Client: What is the target?

Consultant: A branched-chain-amino-acid aminotransferase from rosid plants, or possibly one domain of it. The site spans several strands and the helices and loops beside them, mixing hydrophobic patches with charged side chains.

Client: Here is the target sequence: MKCEKGEKFSHGNLIRYGTFDVSPAAGILNYRQGIFEGLKEYRTEERSILLFRPEENALRMKAGADRLCMTSPSVEQFIKAVKDTVLANKCWVPPAGRGTLYLRPLLMGTGATLGVGLSTEYTFLIYCSPVSNYHKVCYRYAFYLQHN

And here is the starting design, a 74-residue minibinder: SSYIREPIEIDGQKMILVKMTPAQRRKAEARSRRLEAIAAAQGSFFLFQLLQQEADDKDFDALIKEVREEERQR

Predicted complex (target, then binder):
Amino acid sequence: MKCEKGEKFSHGNLIRYGTFDVSPAAGILNYRQGIFEGLKEYRTEERSILLFRPEENALRMKAGADRLCMTSPSVEQFIKAVKDTVLANKCWVPPAGRGTLYLRPLLMGTGATLGVGLSTEYTFLIYCSPVSNYHKVCYRYAFYLQHN
Amino acid sequence: SSYIREPIEIDGQKMILVKMTPAQRRKAEARSRRLEAIAAAQGSFFLFQLLQQEADDKDFDALIKEVREEERQR
């Protein structure tokens, strides 16, 4: 079964971590129209940042979006968003052996339209947090927002 | 794990882009179908997402173990 979507995702922007407004009618709140992913980045002893299989997360989000009849970013848009988010937060990637930078991509139906049909608007974002081996340390996150 | 490790550099920051080989992708797809079947027995797309994240964590931990061993041998 093929879902027809209205618009492709526009360019994304790096923004500060924060909150955003959501209509009470949004599909994420009413119909669980949401998909999350998770991926980890690791700093090596040579100080390179290892990006663990972001294409696999992109493909999986796209497949899940197709199943749920949601608009999703392209694989290329997803991977660019990951790279931009990690680069903007490179100083928050723990040293080798001390933890990882965890990224949480999130795709949500955010259109203000009640009904069993497709959402009129979708939001894609990534937020991130360093996670230590022994304790989570909460730092300010970079917030990457992408919408159609 | 014999992932493809593609070095890249963005704005002076060196990164390593880790990718699956075609063989690894086929194996991961088979695992994903099994996890999806488990989740479908309970009618839960959310459970499918959680099971996938758990599998990713195990694959990640295996790679990091390899990277740290390589570093110890330098």

How do they fit together?

Consultant: The binder's second strand pairs with the target's backbone from Ile49 to Arg53, while its second helix lies across the target's Phe36, Tyr42 and Phe52. All structures and binding effects here come from computation, not measurement.

Client: What does Lys14Pro do in the first round?

Consultant: Predicted binding is improved, and this becomes the current lead. Like lysine, proline in the second strand touches the target's Ser48 and keeps a backbone hydrogen bond with its Ile49. Since the contacts are the same, the gain may come from proline stiffening the backbone in a suitable shape.

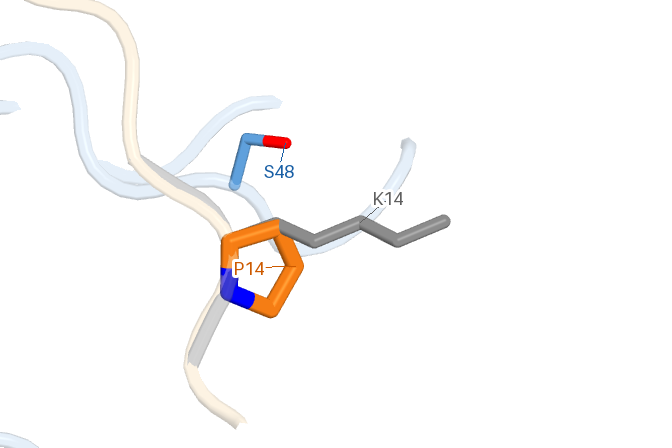
Lys14Pro beside the target's Ser48, with the old side chain gray, the new one orange and target residues blue. Only one of the repeated predictions is pictured each time, with dashes for its possible hydrogen bonds; some don't hold up in repeat predictions, and the text doesn't count them.

Client: With Pro14 in place, what about Phe45Leu?

Consultant: It is predicted to bind more weakly. In the second helix, phenylalanine reaches the target's Ile35 and Leu68, whereas leucine reaches only Leu68. The binder's Pro14 and Gln53 also lose contacts. The smaller side chain probably cannot span this hydrophobic patch, and Phe45 stays.

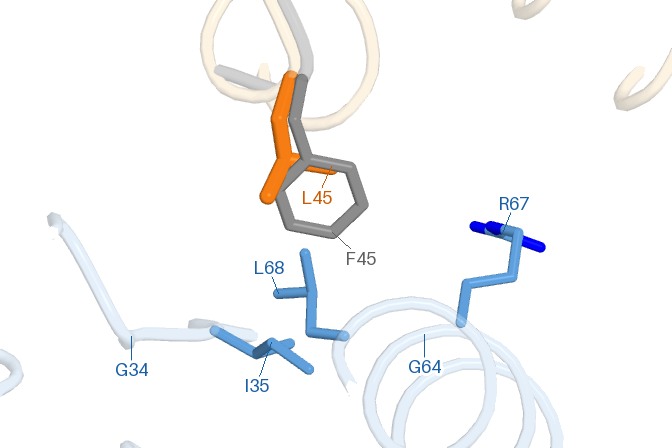
Phe45Leu with the target's Ile35, Arg67 and Leu68.

Client: And Leu17Ser?

Consultant: Predicted affinity decreases. Leucine in the second strand rests against the target's Leu51 and Pro54, while serine only grazes Leu51 and Glu55. The target's Glu55 trades its salt bridge with the binder's Arg25 for one with Lys19, and the binder's Val18 leaves the target's Leu51. Lost hydrophobic cover is the likely cost, so Leu17 is kept.

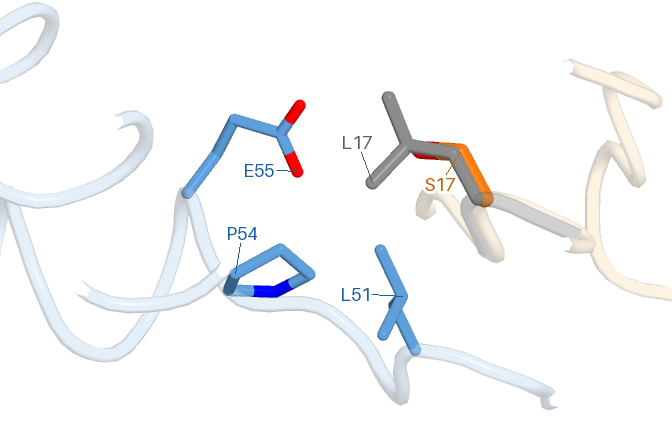
Leu17Ser with the target's Leu51, Pro54 and Glu55.

Client: The next round combines Asp11Glu, Asp56Gly and Arg74Lys. How does that fare?

Consultant: It is a far poorer predicted binder, with no reliable placement on the target, so its new contacts are unknown. In the current lead, Asp11 touches the target's Leu87, Asp56 forms salt bridges with its Arg53 and Arg60, and Arg74 pairs with its Glu46. Glycine removes a charge and may loosen the second helix, but no single mutation can be blamed. None is kept.

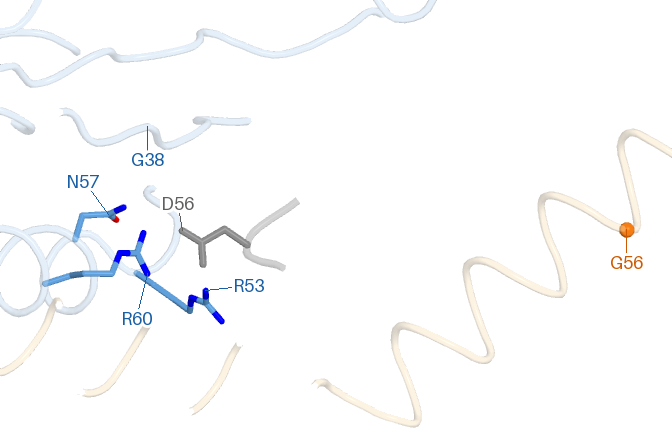
Asp56Gly near the target's Arg53 and Arg60, with the variant laid onto the earlier design's pose.

Client: What happens with Phe60Val?

Consultant: That mutation is predicted to be deleterious. From the second helix, the ring touches the target's Lys40, Tyr42, Phe52 and Thr100. Valine retains only Lys40 and Phe52, and the binder's Gln53 and Leu63 lose contacts too. This broad hollow seems to need a large side chain, so Phe60 remains.

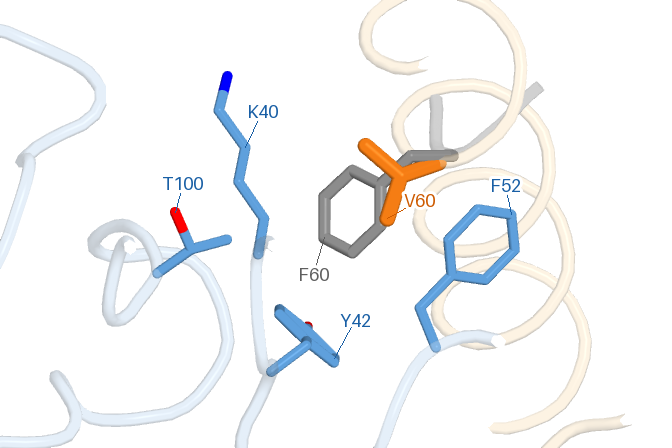
Phe60Val among the target's Lys40, Tyr42, Phe52 and Thr100.

Client: How about Gln52Lys?

Consultant: Predicted binding is sharply reduced. Glutamine in the second helix lies against the target's Arg60. Lysine does too, and adds a salt bridge with the target's Glu37, but it brings a positive charge right beside that arginine. Repulsion plausibly outweighs the new pairing, and the lead keeps Gln52.

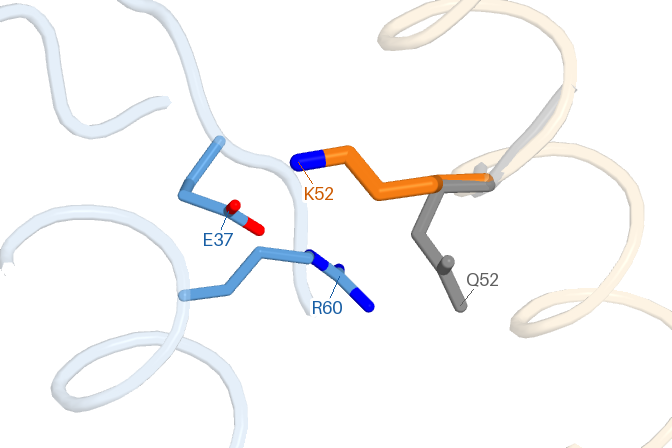
Gln52Lys with the target's Glu37 and Arg60.

Client: What does Ile64Val change?

Consultant: It is predicted to be neutral. Either side chain reaches from the second helix to the target's Tyr42, suggesting that the extra methyl group matters little. The binder's Val18 and Leu63 slip off the target's Leu50 without evident cost. The current lead stands.

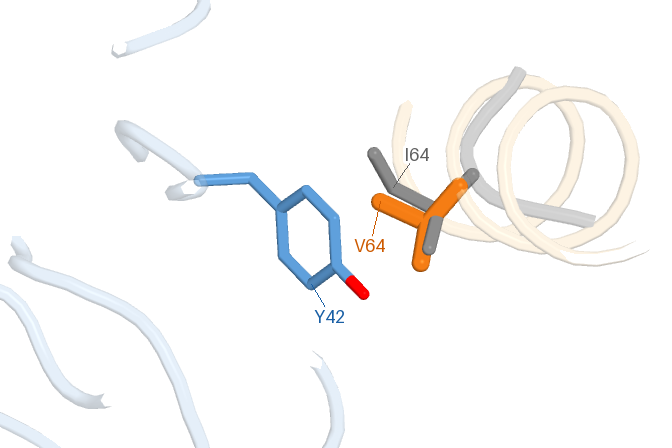
Ile64Val beside the target's Tyr42.

Client: And Asp11Asn, Pro14Glu and Asp59Ile together?

Consultant: Predicted affinity decreases steeply. Asn11 still touches the target's Leu87, and Glu14 keeps the backbone bond with its Ile49 but leaves its Ser48. In the second helix, Ile59 stays against the target's Phe52 but cannot make aspartate's salt bridge with Arg53. The binder's Tyr3 also loses its contact with that Phe52 and its hydrogen bond to that Arg53. Disruption there and the loss of proline could both contribute, and the set is dropped.

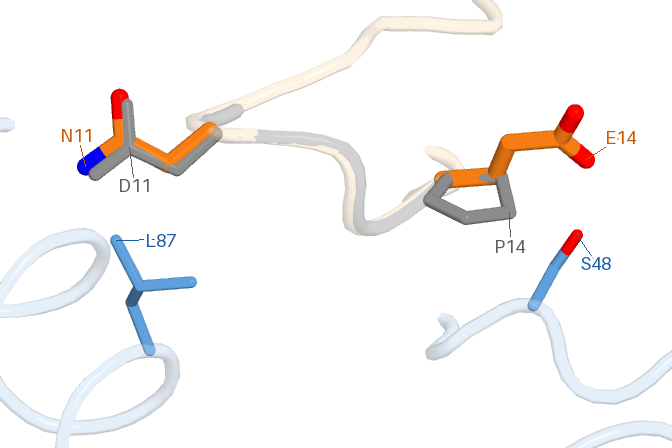
Pro14Glu and Asp11Asn with the target's Ser48 and Leu87.

Client: What about Met15Val, Gln52Asp and Asp57Trp?

Consultant: The combination is predicted to bind more weakly. In the second strand, Val15 keeps the target's Ile49 and Leu51 but falls short of its Leu87. Asp52 gains a salt bridge with the target's Arg60. Trp57 gives up one with the target's Lys40 and instead lies across its Gly38, Leu39, Lys40 and Tyr102, while the binder's Gln53 changes hydrogen-bond partners. The new contacts apparently don't repay the losses, though the individual effects can't be separated. The lead is unchanged.

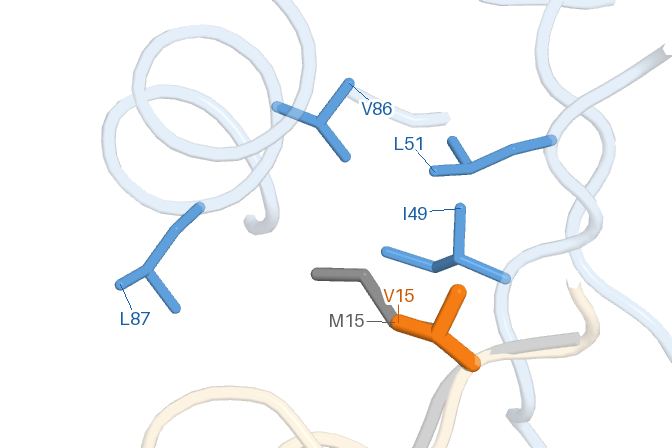
Met15Val with the target's Ile49, Leu51 and Leu87.

Client: How does Leu63Phe do?

Consultant: It is a better predicted binder and becomes the current lead. Leucine in the second helix touches the target's Leu50 and Phe52. Phenylalanine touches only Phe52, and the binder's Val67 moves onto Leu50 as its Val18 moves off. The contacts are rearranged rather than extended, so the benefit may lie in a closer fit between aromatic rings.

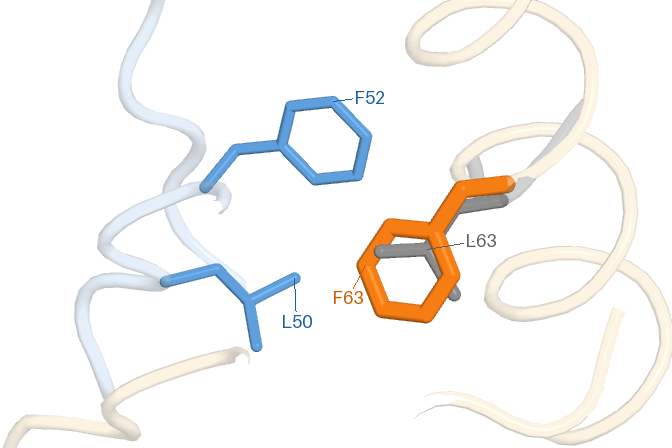
Leu63Phe with the target's Leu50 and Phe52.

Client: Building on Phe63, what of Leu17Lys, Gln49Leu and Asp59Glu?

Consultant: Together they are predicted to be strongly deleterious. Lys17 keeps contact with the target's Pro54 and takes over the salt bridge to its Glu55 from the binder's Arg25, but sits near the target's positive Lys83. Leu49, in the second helix, touches the target's Ile35 and Phe36 but loses glutamine's hydrogen bond to the Phe36 backbone. Glu59 still pairs with the target's Arg53 but leaves its Phe52. A polar residue at binder position 17 may again be costly, although any of these could contribute. None is carried forward.

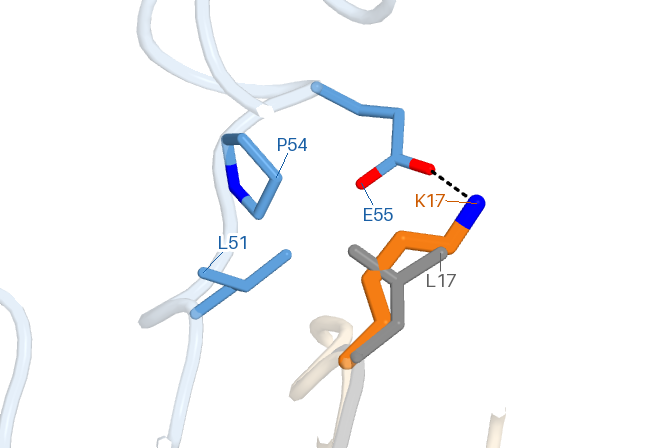
Leu17Lys with the target's Leu51, Pro54 and Glu55.

Client: And Met15Phe by itself?

Consultant: Predicted binding is reduced. In the current lead, methionine touches the target's Leu51 and Leu87, and phenylalanine adds its Ile49 and Val86. The contacts alone don't explain the decline. A flexible chain may fit this groove better than a rigid ring, so Met15 stays.

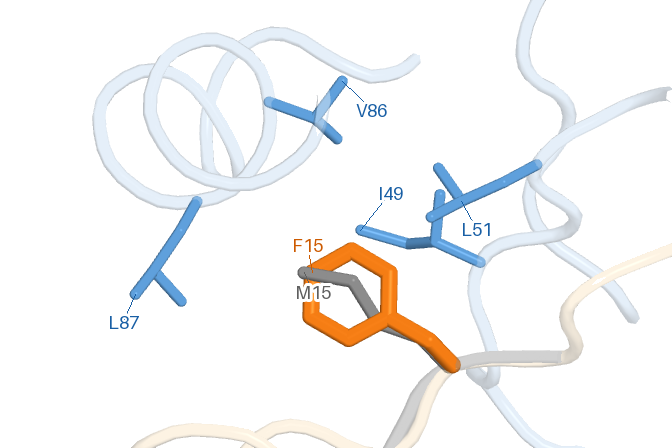
Met15Phe among the target's Ile49, Leu51, Val86 and Leu87.

Client: What comes of Asp11Val, Ile16Val and Arg25His?

Consultant: This variant is predicted to bind far more weakly, and its position on the target is too uncertain to read contacts from. In the lead, Asp11 touches the target's Leu87. Ile16 lies against its Ser48 and Leu50 and makes backbone bonds with its Ile49 and Leu51. Arg25, in the first helix, pairs with the target's Glu55 and Glu56. Which change matters is unresolved, and all are set aside.

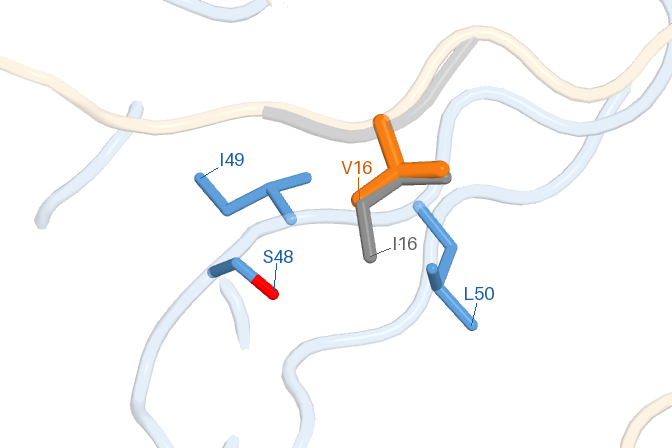
Ile16Val with the target's Ser48, Ile49 and Leu50.

Client: What about Glu29Ala, Ser32Ala and Leu35Asn?

Consultant: Predicted affinity increases, making this the current lead. All sit in the first helix, and none contacts the target consistently, before or after. The only gain is that the binder's Phe45 now touches the target's Gly64. Alanine favors helices, so the effect may come through the binder's own fold, but the credit belongs to the group.

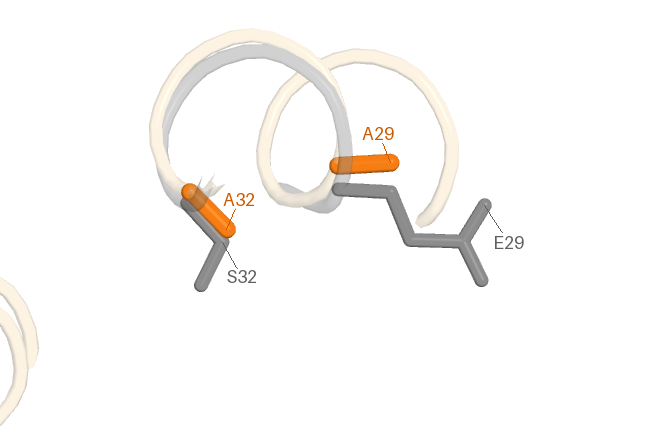
Glu29Ala and Ser32Ala, with no target residue close enough to be drawn.

Client: On that design, what does Arg68Glu do?

Consultant: Predicted binding is unchanged. Both side chains hydrogen-bond from the second helix to the target's Tyr42, whose hydroxyl can donate or accept. That may be why reversing the charge is tolerated. The lead retains Arg68.

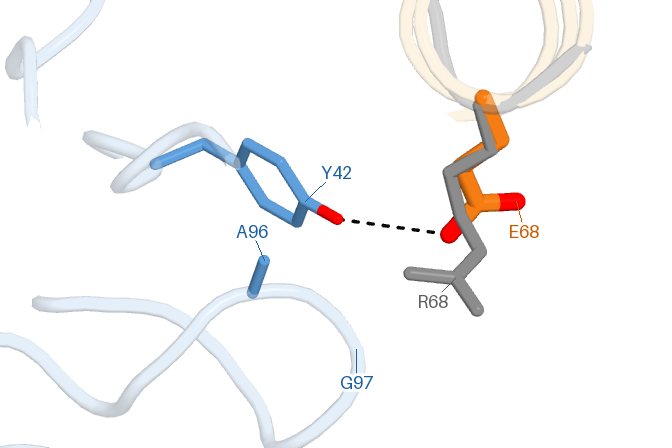
Arg68Glu with the target's Tyr42, Ala96 and Gly97.

Client: And Asp56Phe, Asp59Leu and Arg74Lys?

Consultant: Predicted affinity decreases drastically, and no dependable bound arrangement emerges. The mutations remove both aspartates that pair with the target's Arg53, including Asp56, which also holds its Arg60, and they alter the binder's partner for the target's Glu46. Leaving those arginines without acidic partners is a plausible cause. However, both variants that replace Asp56 also carry Arg74Lys, so it remains an inference. The lead stays as it is.

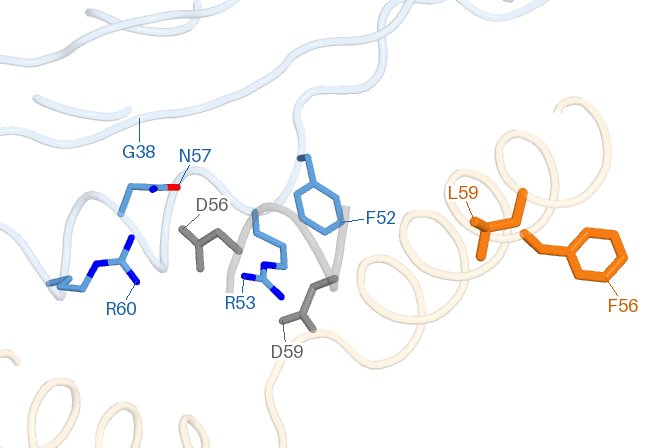
Asp56Phe and Asp59Leu near the target's Phe52, Arg53 and Arg60, with the variant laid onto the earlier design's pose.

Client: What about Arg25Ile?

Consultant: The mutation is predicted to be neutral and is not adopted. Arginine's salt bridges with the target's Glu55 and Glu56 disappear, and isoleucine makes no lasting contact. Those pairings seem to add little, which suggests that losing the Glu55 bridge is not the main problem in the variants at binder position 17.

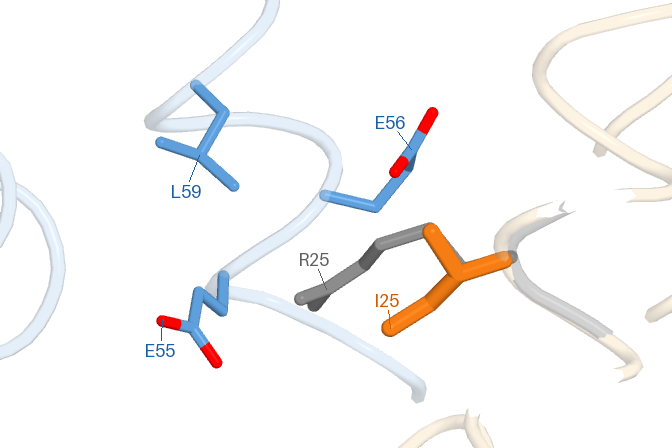
Arg25Ile near the target's Glu55, Glu56 and Leu59.

Client: Which design is best overall?

Consultant: The one carrying Lys14Pro, Glu29Ala, Ser32Ala, Leu35Asn and Leu63Phe. It is predicted to bind much more tightly than the start, with a confidently modelled interface. Its sequence is: SSYIREPIEIDGQPMILVKMTPAQRRKAAARARRNEAIAAAQGSFFLFQLLQQEADDKDFDAFIKEVREEERQR

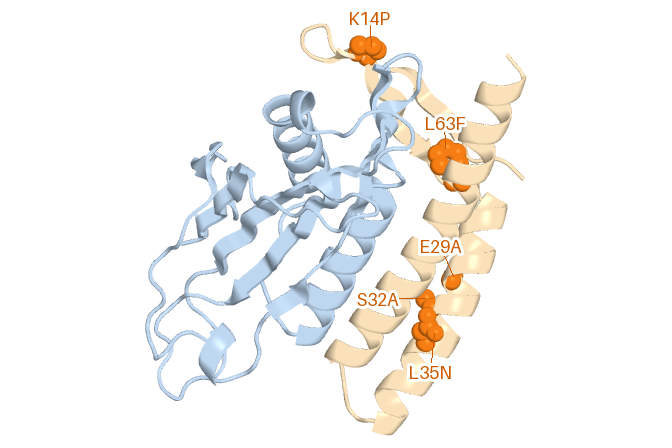
The whole final complex, with the target pale blue, the binder pale orange and the side chains that differ from the start as orange spheres.

Client: So what does this target want from a binder?

Consultant: The predictions favor a strand paired with the target's Ile49 to Arg53, with proline at binder position 14, flexible methionine at 15 and hydrophobic leucine at 17. Along the second helix they favor aromatic side chains: Phe45 against the target's Ile35 and Leu68, Phe60 between its Tyr42 and Phe52, and Phe63 on its Phe52. They also favor keeping the binder's Asp56 and Asp59 opposite the target's Arg53 and Arg60, though that evidence comes only from combined mutations.

Binder positions 25, 64 and 68 tolerate the substitutions tried, and changes away from the interface in the first helix can help. The predictions argue against shrinking Phe45 or Phe60, making position 17 polar, putting a rigid ring at 15, or placing a positive charge at 52 beside the target's Arg60.